# Recognition of an Archaeal RelE/ParE Toxin by a Nanobody

The target was an archaeal type II toxin-antitoxin system toxin of the RelE/ParE family, possibly a single domain of the full protein. All structures and binding effects described here were computed rather than measured, and they may be mistaken.

Target sequence: MMKSQILYEKEALKELDKLEPSISRRIIKKIEDMSENPSSCDIKKLKGSNDYRLRVGDYRIIFVFDKDLIKIIKVGHRQQIYD

Starting nanobody (VHH) sequence: QVQLVESGGGLVQAGGSLRLSCAASGFDFSETFLYWYRQAPGKEREWVAAIAPNNSVTEYADSVKGRFTISRDNAKNTVYLQMNSLKPEDTAVYYCYVILGRIYWGQGTQVTVSA

Predicted complex (target, then binder):
Amino acid sequence: MMKSQILYEKEALKELDKLEPSISRRIIKKIEDMSENPSSCDIKKLKGSNDYRLRVGDYRIIFVFDKDLIKIIKVGHRQQIYD
Amino acid sequence: QVQLVESGGGLVQAGGSLRLSCAASGFDFSETFLYWYRQAPGKEREWVAAIAPNNSVTEYADSVKGRFTISRDNAKNTVYLQMNSLKPEDTAVYYCYVILGRIYWGQGTQVTVSA
């Protein structure tokens, strides 16, 4: 079974760089866990798009699948993501 | 331990070129995405370019597209940023960047582009 490669898009990287390091590390770890075992993660397909959402505590990660690649599009607090 | 060491920065006139290098160690370089970031004085850190492992898939910020080229040499564990047609707006500290359970970046290398 081949592990998906993870690309962090510019907005996701910007948000991760702003967060407290311990929070950022927790989110990155969960993204990596998702790439290895998605069934163990709180994942939801978003209506009207090809986007998916991973939940990590109060944070939401928006991502897409692109062949063998997971593209991390957006990271934000649940209040920001739901605007 | 993960280490990233940037080099190749300097002072150059507008229209000139520089090639930055980032020597990497402490992780599986050939299986890892590498990124370049920059930060100008008083500005937010800005993503510049990314390169995929084992493939030549590359992405660039709009502000540098067509002028900058990211490349990698897996035998040397080194990622490069070729910067052509430099502008004063490209003046910044340039960092290479990886994500391996957390964010890692090097000390940075200063690029100064004079008018």
């Amino acid at each position: 079974m081949m592990k998906s490669q993870i690309l962090y898009e510019k907005e996701a990287l910007k948000e991760l760089d702003k967060l407290e390091p311990s929070i950022s590390r927790r989110i990155i770890k969960k993204i990596e866990d998702m790439s290895e075992n998605p069934s163990s993660c709180d994942i939801k397909k978003l209506k009207g798009s090809n986007d998916y959402r991973l939940r990590v505590g109060d944070y939401r990660i928006i991502f897409v699948f692109d062949k063998d690649l997971i593209k991390i599009i957006k990271v934000g607090h649940r209040q920001q993501i739901y605007d | 331990q993960v280490q990233l060491v940037e080099s190749g920065g300097g002072l150059v006139q507008a229209g000139g070129s520089l090639r930055l290098s980032c020597a990497a160690s402490g992780f599986d370089f050939s299986e890892t995405f590498l990124y370049w970031y920059r930060q100008a004085p008083g500005k937010e850190r800005e993503w510049v370019a990314a390169i995929a492992p084992n493939n030549s898939v590359t992405e660039y910020a709009d502000s540098v597209k067509g002028r900058f080229t990211i490349s990698r040499d897996n035998a040397k564990n080194t990622v490069y940023l070729q910067m052509n047609s430099l502008k004063p707006e490209d003046t910044a500290v340039y960092y290479c960047y990886v994500i391996l359970g957390r964010i890692y970046w090097g000390q940075g290398t200063q690029v100064t582009v004079s008018a």

Residues are numbered sequentially along each chain, not by an antibody scheme. The site on the toxin joined a strand running from Gln5 to Tyr8, the nearby strand residues Leu69 and Lys71, and a helical surface. There the nonpolar Leu13, Leu16 and Ile28 lay among the charged Lys10, Asp17, Arg25 and Glu32.

The nanobody approached the strands mainly with CDR1 and CDR2, and the helices with CDR3 and its framework. Each candidate was made from the baseline, the best design up to that point, and compared with it. Substituted positions always belong to the nanobody.

## 1. Pro53 to His

Pro53, in CDR2, rested against the toxin's Gln5 and was replaced by histidine. Predicted affinity decreased sharply, and no reliable binding arrangement emerged. The larger ring, or the loss of proline's restraint on the loop, may have been hard to accommodate in this setting. The starting design remained the baseline.

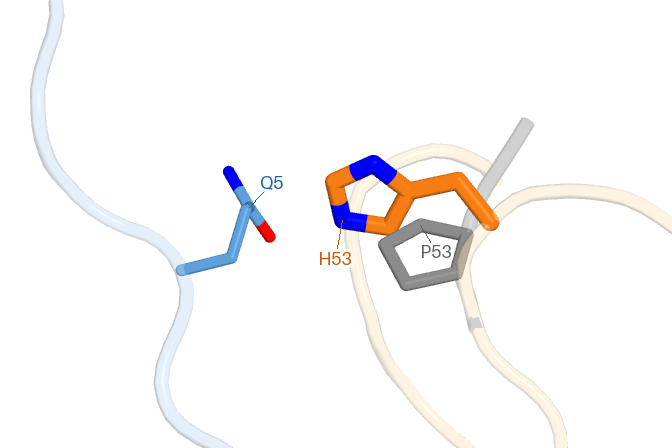
Pro53 to His near the toxin's Gln5, laid onto the earlier design's pose, with the old side chain in gray, the new one in orange and target residues in blue. Dashes in these pictures mark polar contacts in a single prediction; the text goes by what most predictions agree on, which may be fewer bonds.

## 2. Glu31 to Arg and Arg102 to Gln

Glu31 in CDR1, which grazed the toxin's Gln5, became arginine, while Arg102 in CDR3, which lay against the toxin's Arg25, became glutamine. This candidate came out ahead in the prediction, and both substitutions entered the baseline.

Arg31 brushed the toxin's Met2 and Gln5, and Gln102 kept the contact with Arg25. A neutral amide plausibly suited that positive neighbor better than a second arginine did. The nanobody's Glu59 also no longer sat near the like-charged Glu9 of the toxin. The comparison could not divide the credit between the two substitutions.

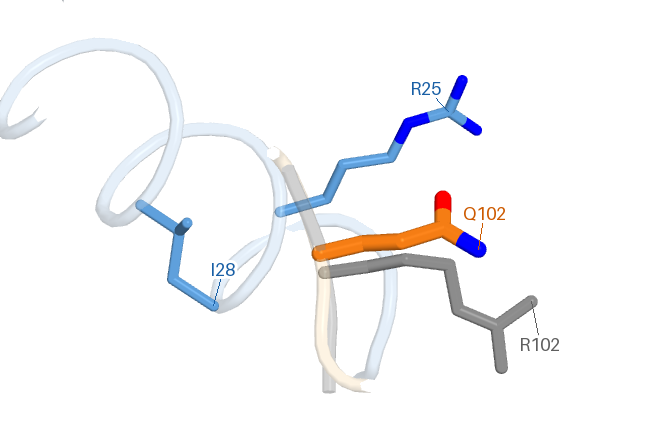
Arg102 to Gln, with the toxin's Arg25 and Ile28.

## 3. Asn55 to Gly

Asn55 in CDR2 had no lasting contact with the toxin and was changed to glycine. Predicted affinity was essentially unchanged, so the baseline stood. Glycine made no steady contact either, which suggested that this side chain contributed little. Glu59 moved back near the toxin's Glu9 without evident cost.

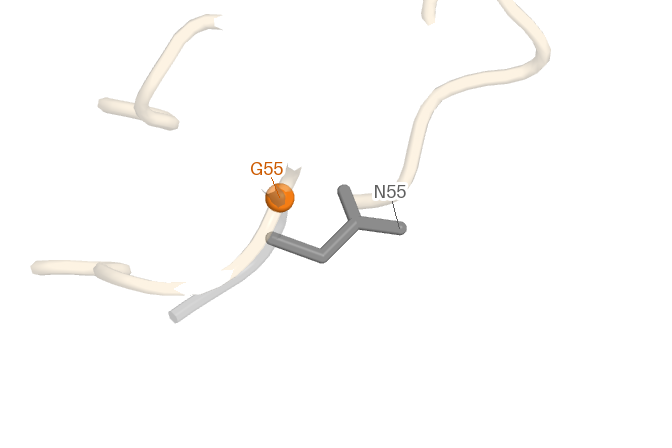
Asn55 to Gly, with no target residue close enough to be drawn.

## 4. Ile103 to Val

Ile103 in CDR3, seated against the toxin's Leu16 and Ile28, was shortened to valine. The substitution was expected to reduce affinity and was not kept. Valine lost Leu16 and only skimmed Ile28, and the nanobody's Ile99 lost its contact with the toxin's Leu13. Removing a single carbon apparently left this nonpolar patch underfilled.

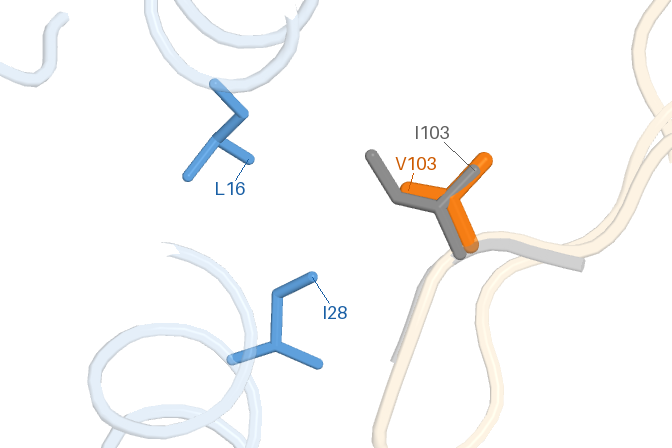
Ile103 to Val, with the toxin's Leu16 and Ile28.

## 5. Ile99 to Phe

Phenylalanine replaced Ile99, a CDR3 residue that nestled against the toxin's Tyr8, Leu13 and Ile28. The candidate fell far behind in the prediction, with no dependable model of the complex, and Ile99 stayed. Both side chains are hydrophobic, so shape was the likelier problem: a broad, rigid ring may not have fitted where a branched chain did.

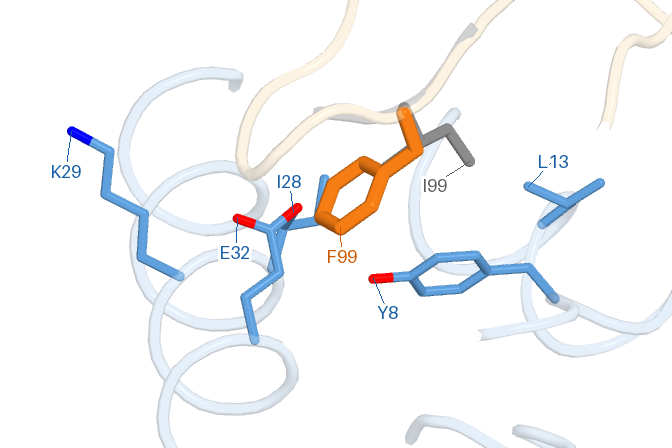
Ile99 to Phe, laid onto the earlier design's pose, with the toxin's Tyr8, Leu13, Ile28, Lys29 and Glu32.

## 6. Gly101 to Asn and Ile103 to Tyr

In CDR3, Gly101 formed a backbone hydrogen bond with the toxin's Glu32, and Ile103 covered its Leu16 and Ile28. They became asparagine and tyrosine, respectively. Predicted affinity decreased greatly, and the pair was discarded. The nanobody could not be placed with confidence. Both substitutions added bulk near the helices, and either could have crowded the loop.

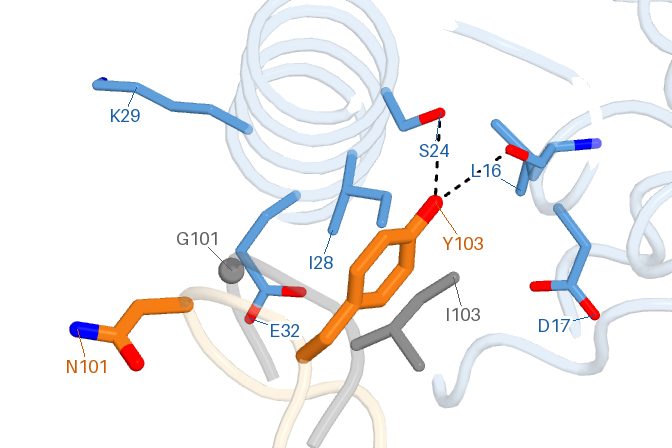
Gly101 to Asn and Ile103 to Tyr, with toxin residues including Leu16, Ile28 and Glu32.

## 7. Tyr35 to Asp and Leu100 to Phe

Tyr35 in CDR1 hydrogen-bonded to the backbone of the toxin's Tyr8 and leaned on its Leu13, whereas Leu100 in CDR3 only just reached its Glu32. Aspartate took the place of Tyr35, and phenylalanine that of Leu100. Together they were expected to reduce affinity severely, and neither was retained.

The binding geometry became uncertain. A short, charged aspartate would be a poor substitute for a ring next to leucine, although a contribution from Phe100 could not be excluded.

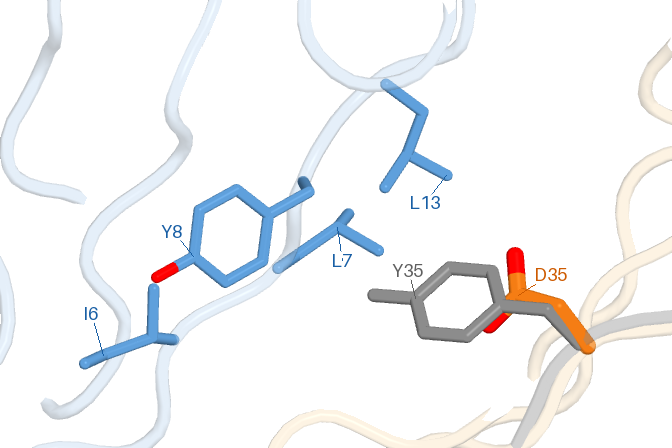
Tyr35 to Asp, laid onto the earlier design's pose, with the toxin's Ile6, Leu7, Tyr8 and Leu13.

## 8. Tyr35 to Ile

Tyr35, which linked the toxin's Tyr8 backbone and Leu13, was next changed on its own to isoleucine. This candidate came out far behind in the prediction and yielded no credible complex, leaving tyrosine in place. Hydrophobicity alone seemed insufficient, since isoleucine has neither tyrosine's reach nor a hydroxyl to offer the strand.

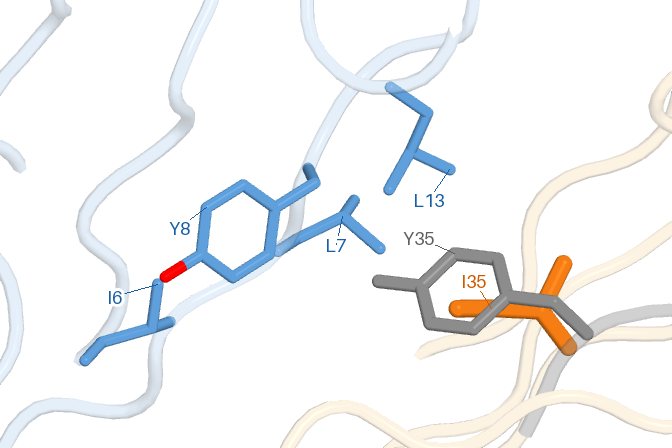
Tyr35 to Ile, with the toxin's Ile6, Leu7, Tyr8 and Leu13.

## 9. Leu100 to Gln and Gln102 to Arg

Leu100, at the fringe of the toxin's Glu32, became glutamine, and Gln102, against its Arg25, reverted to arginine. Predicted affinity decreased, and the baseline was unchanged. Gln100 remained a marginal contact, while Arg102 brought a positive charge close to Arg25. Repulsion was a reasonable explanation and agreed with candidate 2, but neither comparison isolated position 102.

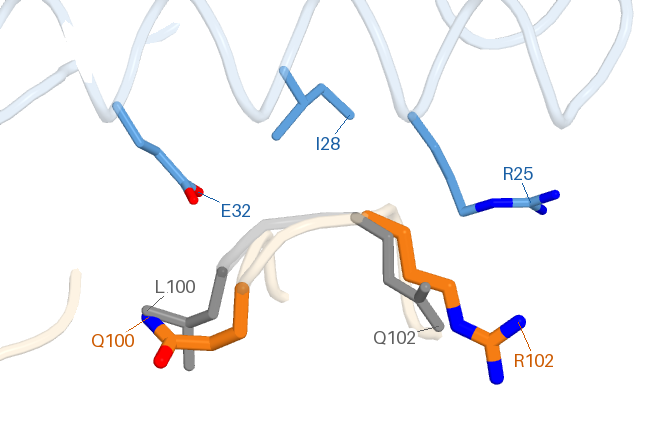
Leu100 to Gln and Gln102 to Arg, with the toxin's Arg25, Ile28 and Glu32.

## 10. Tyr97 to His

Tyr97, at the base of CDR3, lightly touched the toxin's Asp17 and was exchanged for histidine. The candidate came out behind in the prediction and was set aside. His97 made only glancing contact with the toxin's Leu13. Its shorter side chain may have failed to reach Asp17, though such faint contacts explained little.

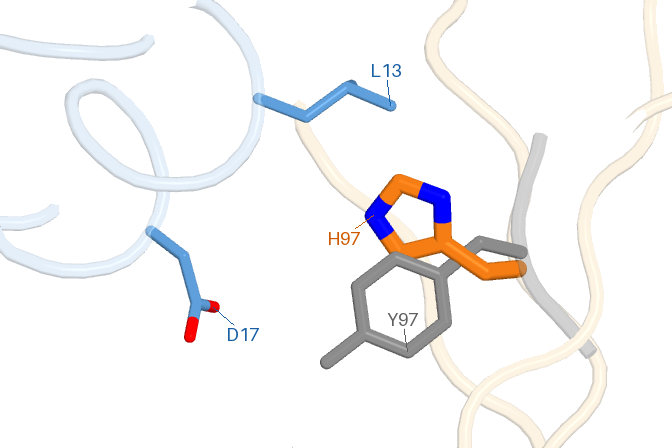
Tyr97 to His, with the toxin's Leu13 and Asp17.

## 11. Arg31 to Asn

Arg31, which brushed the toxin's Met2 and Gln5, became asparagine. This was expected to reduce affinity, so arginine was kept. Asn31 still grazed Gln5 but no longer reached Met2, and Glu59 again approached the toxin's Glu9. Arginine's length or charge may have mattered, but the contacts were too slight to show which.

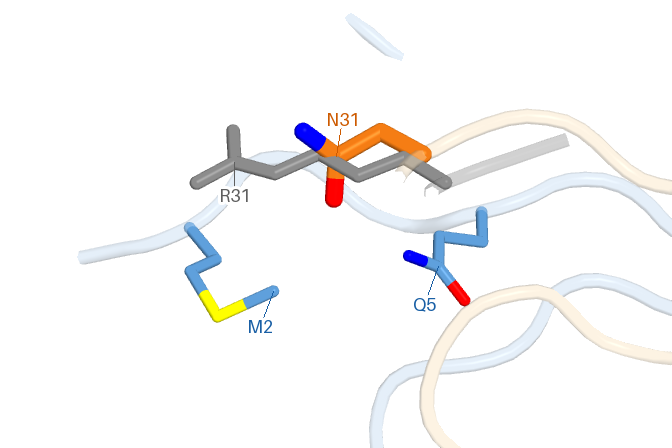
Arg31 to Asn, with the toxin's Met2 and Gln5.

## 12. Phe33 to Val

Phe33 in CDR1 spread across the toxin's Gln5, Ile6, Leu7 and Leu69, and was replaced by valine. Predicted affinity increased, and Val33 joined the baseline.

Of those partners, valine retained only Leu7. Ile99 also lost the toxin's Leu13, and Glu59 sat near its Glu9, so the contacts did not account for the gain. One possibility was that the ring had crowded the strand and a compact side chain let the surfaces settle more comfortably.

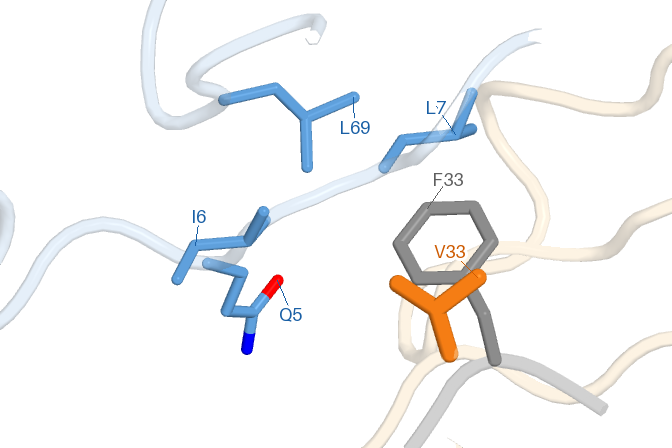
Phe33 to Val, with the toxin's Gln5, Ile6, Leu7 and Leu69.

## 13. Tyr35 to His

Histidine was placed at position 35, where tyrosine still bonded to the toxin's Tyr8 backbone and contacted Leu13. A large decrease in predicted affinity followed, with no trustworthy docked structure, and Tyr35 was retained. Histidine is aromatic and can form hydrogen bonds, but it is shorter and more polar. Like aspartate and isoleucine, it probably could not serve both partners at once.

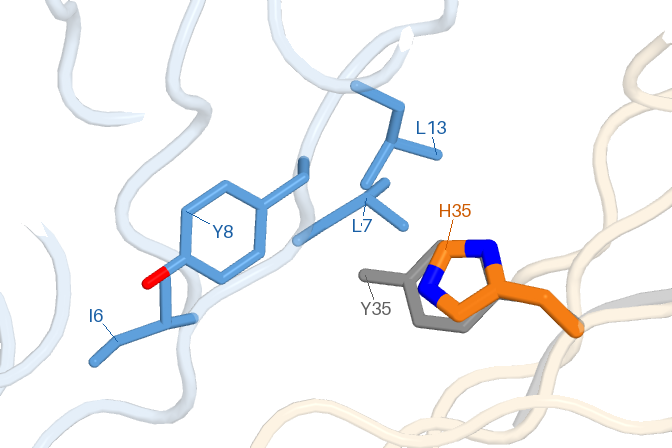
Tyr35 to His, with the toxin's Ile6, Leu7, Tyr8 and Leu13.

## 14. Ala52 to Asp

Ala52 in CDR2, which lay against the toxin's Leu69, was changed to aspartate. The candidate came out behind in the prediction and was not carried forward. Asp52 still met Leu69, but a carboxylate beside leucine probably gave up some hydration without gaining a polar partner.

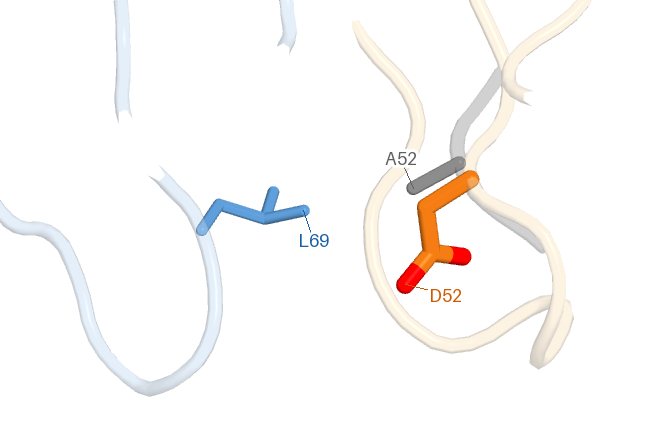
Ala52 to Asp, with the toxin's Leu69.

## 15. Leu100 to Arg

Leu100, in marginal contact with the toxin's Glu32, became arginine. The substitution was expected to enhance affinity and was adopted into the baseline. Arg100 likewise only grazed Glu32 and formed no salt bridge, while Glu59 gained a contact with the toxin's Leu7. Loose attraction to the acidic Glu32, or the replacement of an exposed hydrophobic group, may have helped.

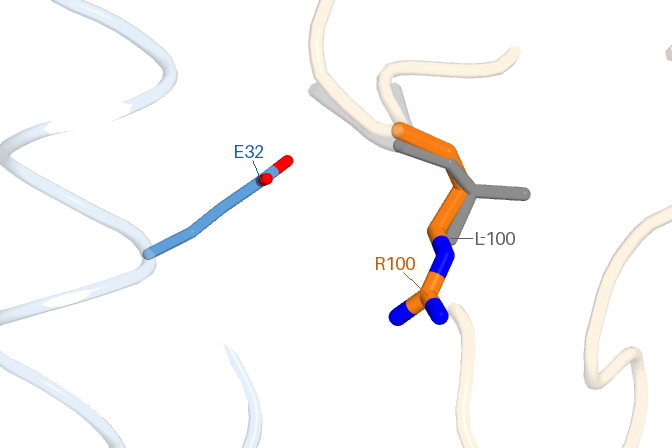
Leu100 to Arg, with the toxin's Glu32.

## 16. Gly101 to Ile

Gly101, whose backbone hydrogen-bonded to the toxin's Glu32, was replaced by isoleucine. Predicted affinity decreased steeply, the model gave no convincing placement, and glycine stayed. The loop may have needed glycine's backbone freedom or its lack of a side chain to approach the helix. Either reading also fitted candidate 6, which carried asparagine here.

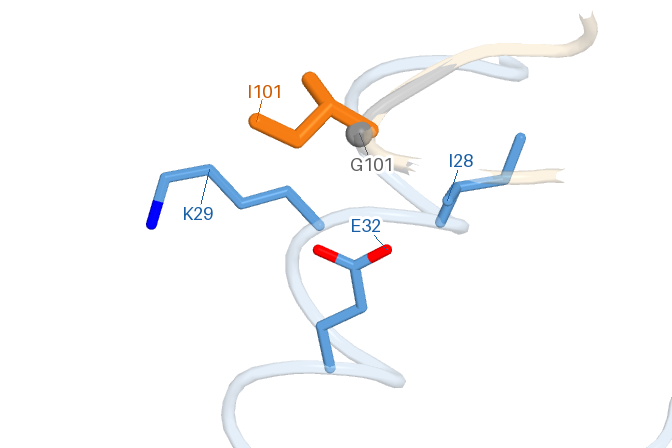
Gly101 to Ile, with the toxin's Ile28, Lys29 and Glu32.

## 17. Pro53 to His

Pro53, still against the toxin's Gln5, was again changed to histidine, now in a baseline carrying Arg31, Val33, Arg100 and Gln102. The candidate came out ahead in the prediction and became the baseline.

His53 lay against Gln5 and formed a backbone hydrogen bond with it. Arg31 gained such a bond too, and Val33 reached Gln5, while Ala52 and Val57 loosened from the toxin's Leu69. The loops appeared to have shifted their grip toward Gln5. The contrast with candidate 1 showed how much a substitution could depend on its background. Room freed by Val33 was a plausible cause, but the other intervening substitutions could not be ruled out.

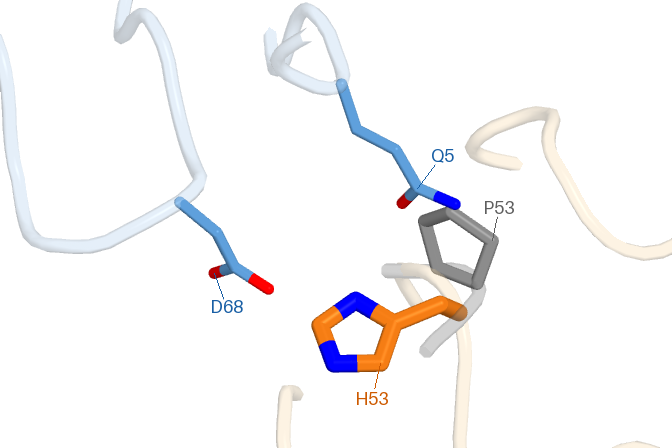
Pro53 to His, with the toxin's Gln5 and Asp68.

## 18. Ser30 to Ala and Val57 to Leu

Ser30 in CDR1, which skimmed the toxin's Gln5, became alanine, and Val57 in CDR2, which skimmed its Leu69, became leucine. The candidate finished about level in the prediction, and the baseline stood. Ala30 made a backbone hydrogen bond with Gln5 and Ala52 regained Leu69, but Leu57 had no steady partner. These changes may have been minor or may have offset one another.

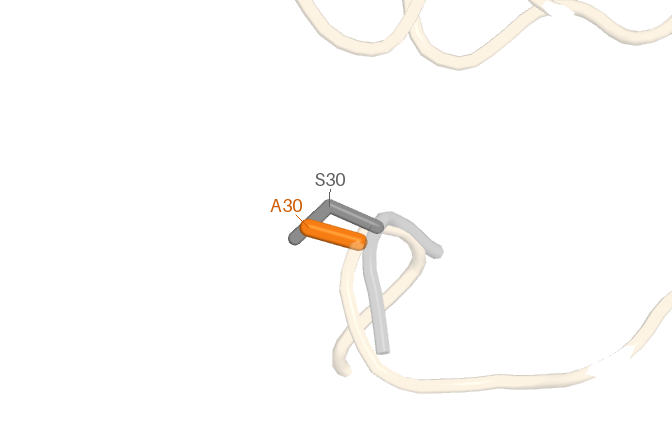
Ser30 to Ala, with no target residue close enough to be drawn.

## 19. Ser56 to Asp

Ser56 in CDR2, which had no persistent toxin contact, became aspartate. Predicted affinity hardly moved, and serine was kept. Asp56 also stayed clear of the toxin, so its charge was presumably tolerated in solvent. Arg31 lost its hydrogen bond to the toxin's Gln5 and Val33 its contact there, which cautioned against giving those interactions much weight.

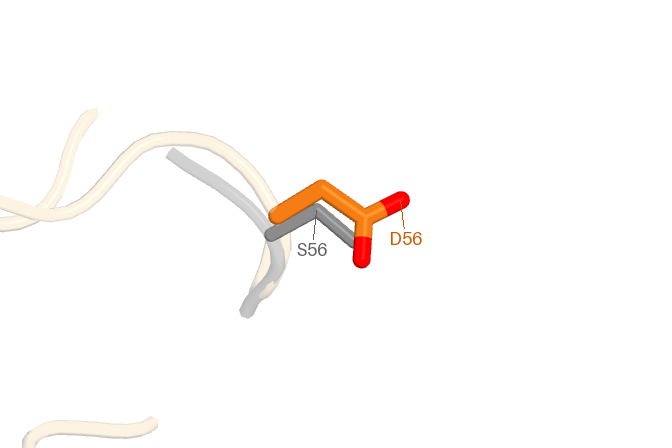
Ser56 to Asp, with no target residue close enough to be drawn.

## The resulting design

Candidate 17 was the best overall. It carried Glu31 to Arg, Phe33 to Val, Pro53 to His, Leu100 to Arg and Arg102 to Gln. It came out far ahead of the starting nanobody in the prediction, although confidence in its modelled interface was only moderate.

Final sequence: QVQLVESGGGLVQAGGSLRLSCAASGFDFSRTVLYWYRQAPGKEREWVAAIAHNNSVTEYADSVKGRFTISRDNAKNTVYLQMNSLKPEDTAVYYCYVIRGQIYWGQGTQVTVSA

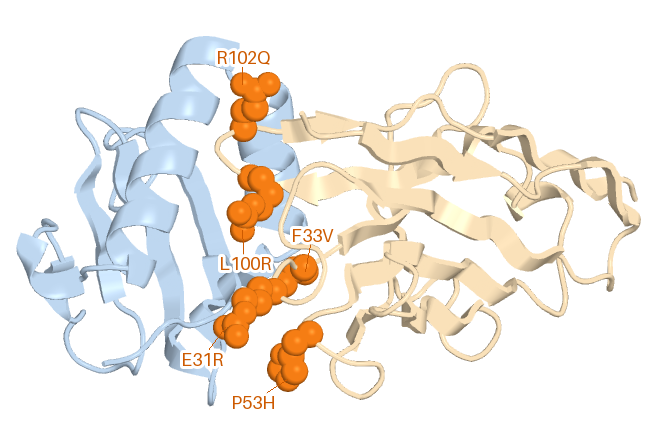
The whole final complex, with the target in pale blue, the nanobody in pale orange and the side chains that differ from the start as orange spheres.

## What the predictions favored at this site

At the center, the predictions favored Tyr35, long enough to bond to the toxin's Tyr8 backbone while covering Leu13. The nanobody's Tyr37, Trp47 and Tyr97 also gathered around Leu13, and in the final model Tyr97 hydrogen-bonded to the toxin's Asp17. Along the helices, isoleucine was preferred at position 99, against Tyr8 and Ile28, and at position 103, against Leu16. Glycine was preferred at 101, beside Glu32.

At the strand, the favored combination was a compact Val33 against the toxin's Gln5 and Leu7, with Arg31 and His53 at Gln5, although histidine helped only in the later background. At the rim, the predictions favored Arg100 near the acidic Glu32 and, less certainly, neutral Gln102 beside the basic Arg25. Positions 55 and 56 were indifferent to the substitutions tried.

The predictions argued against shorter residues at 35, 97 or 103, an aromatic ring at 99, added bulk at 101, and an acid at 52 beside the toxin's Leu69.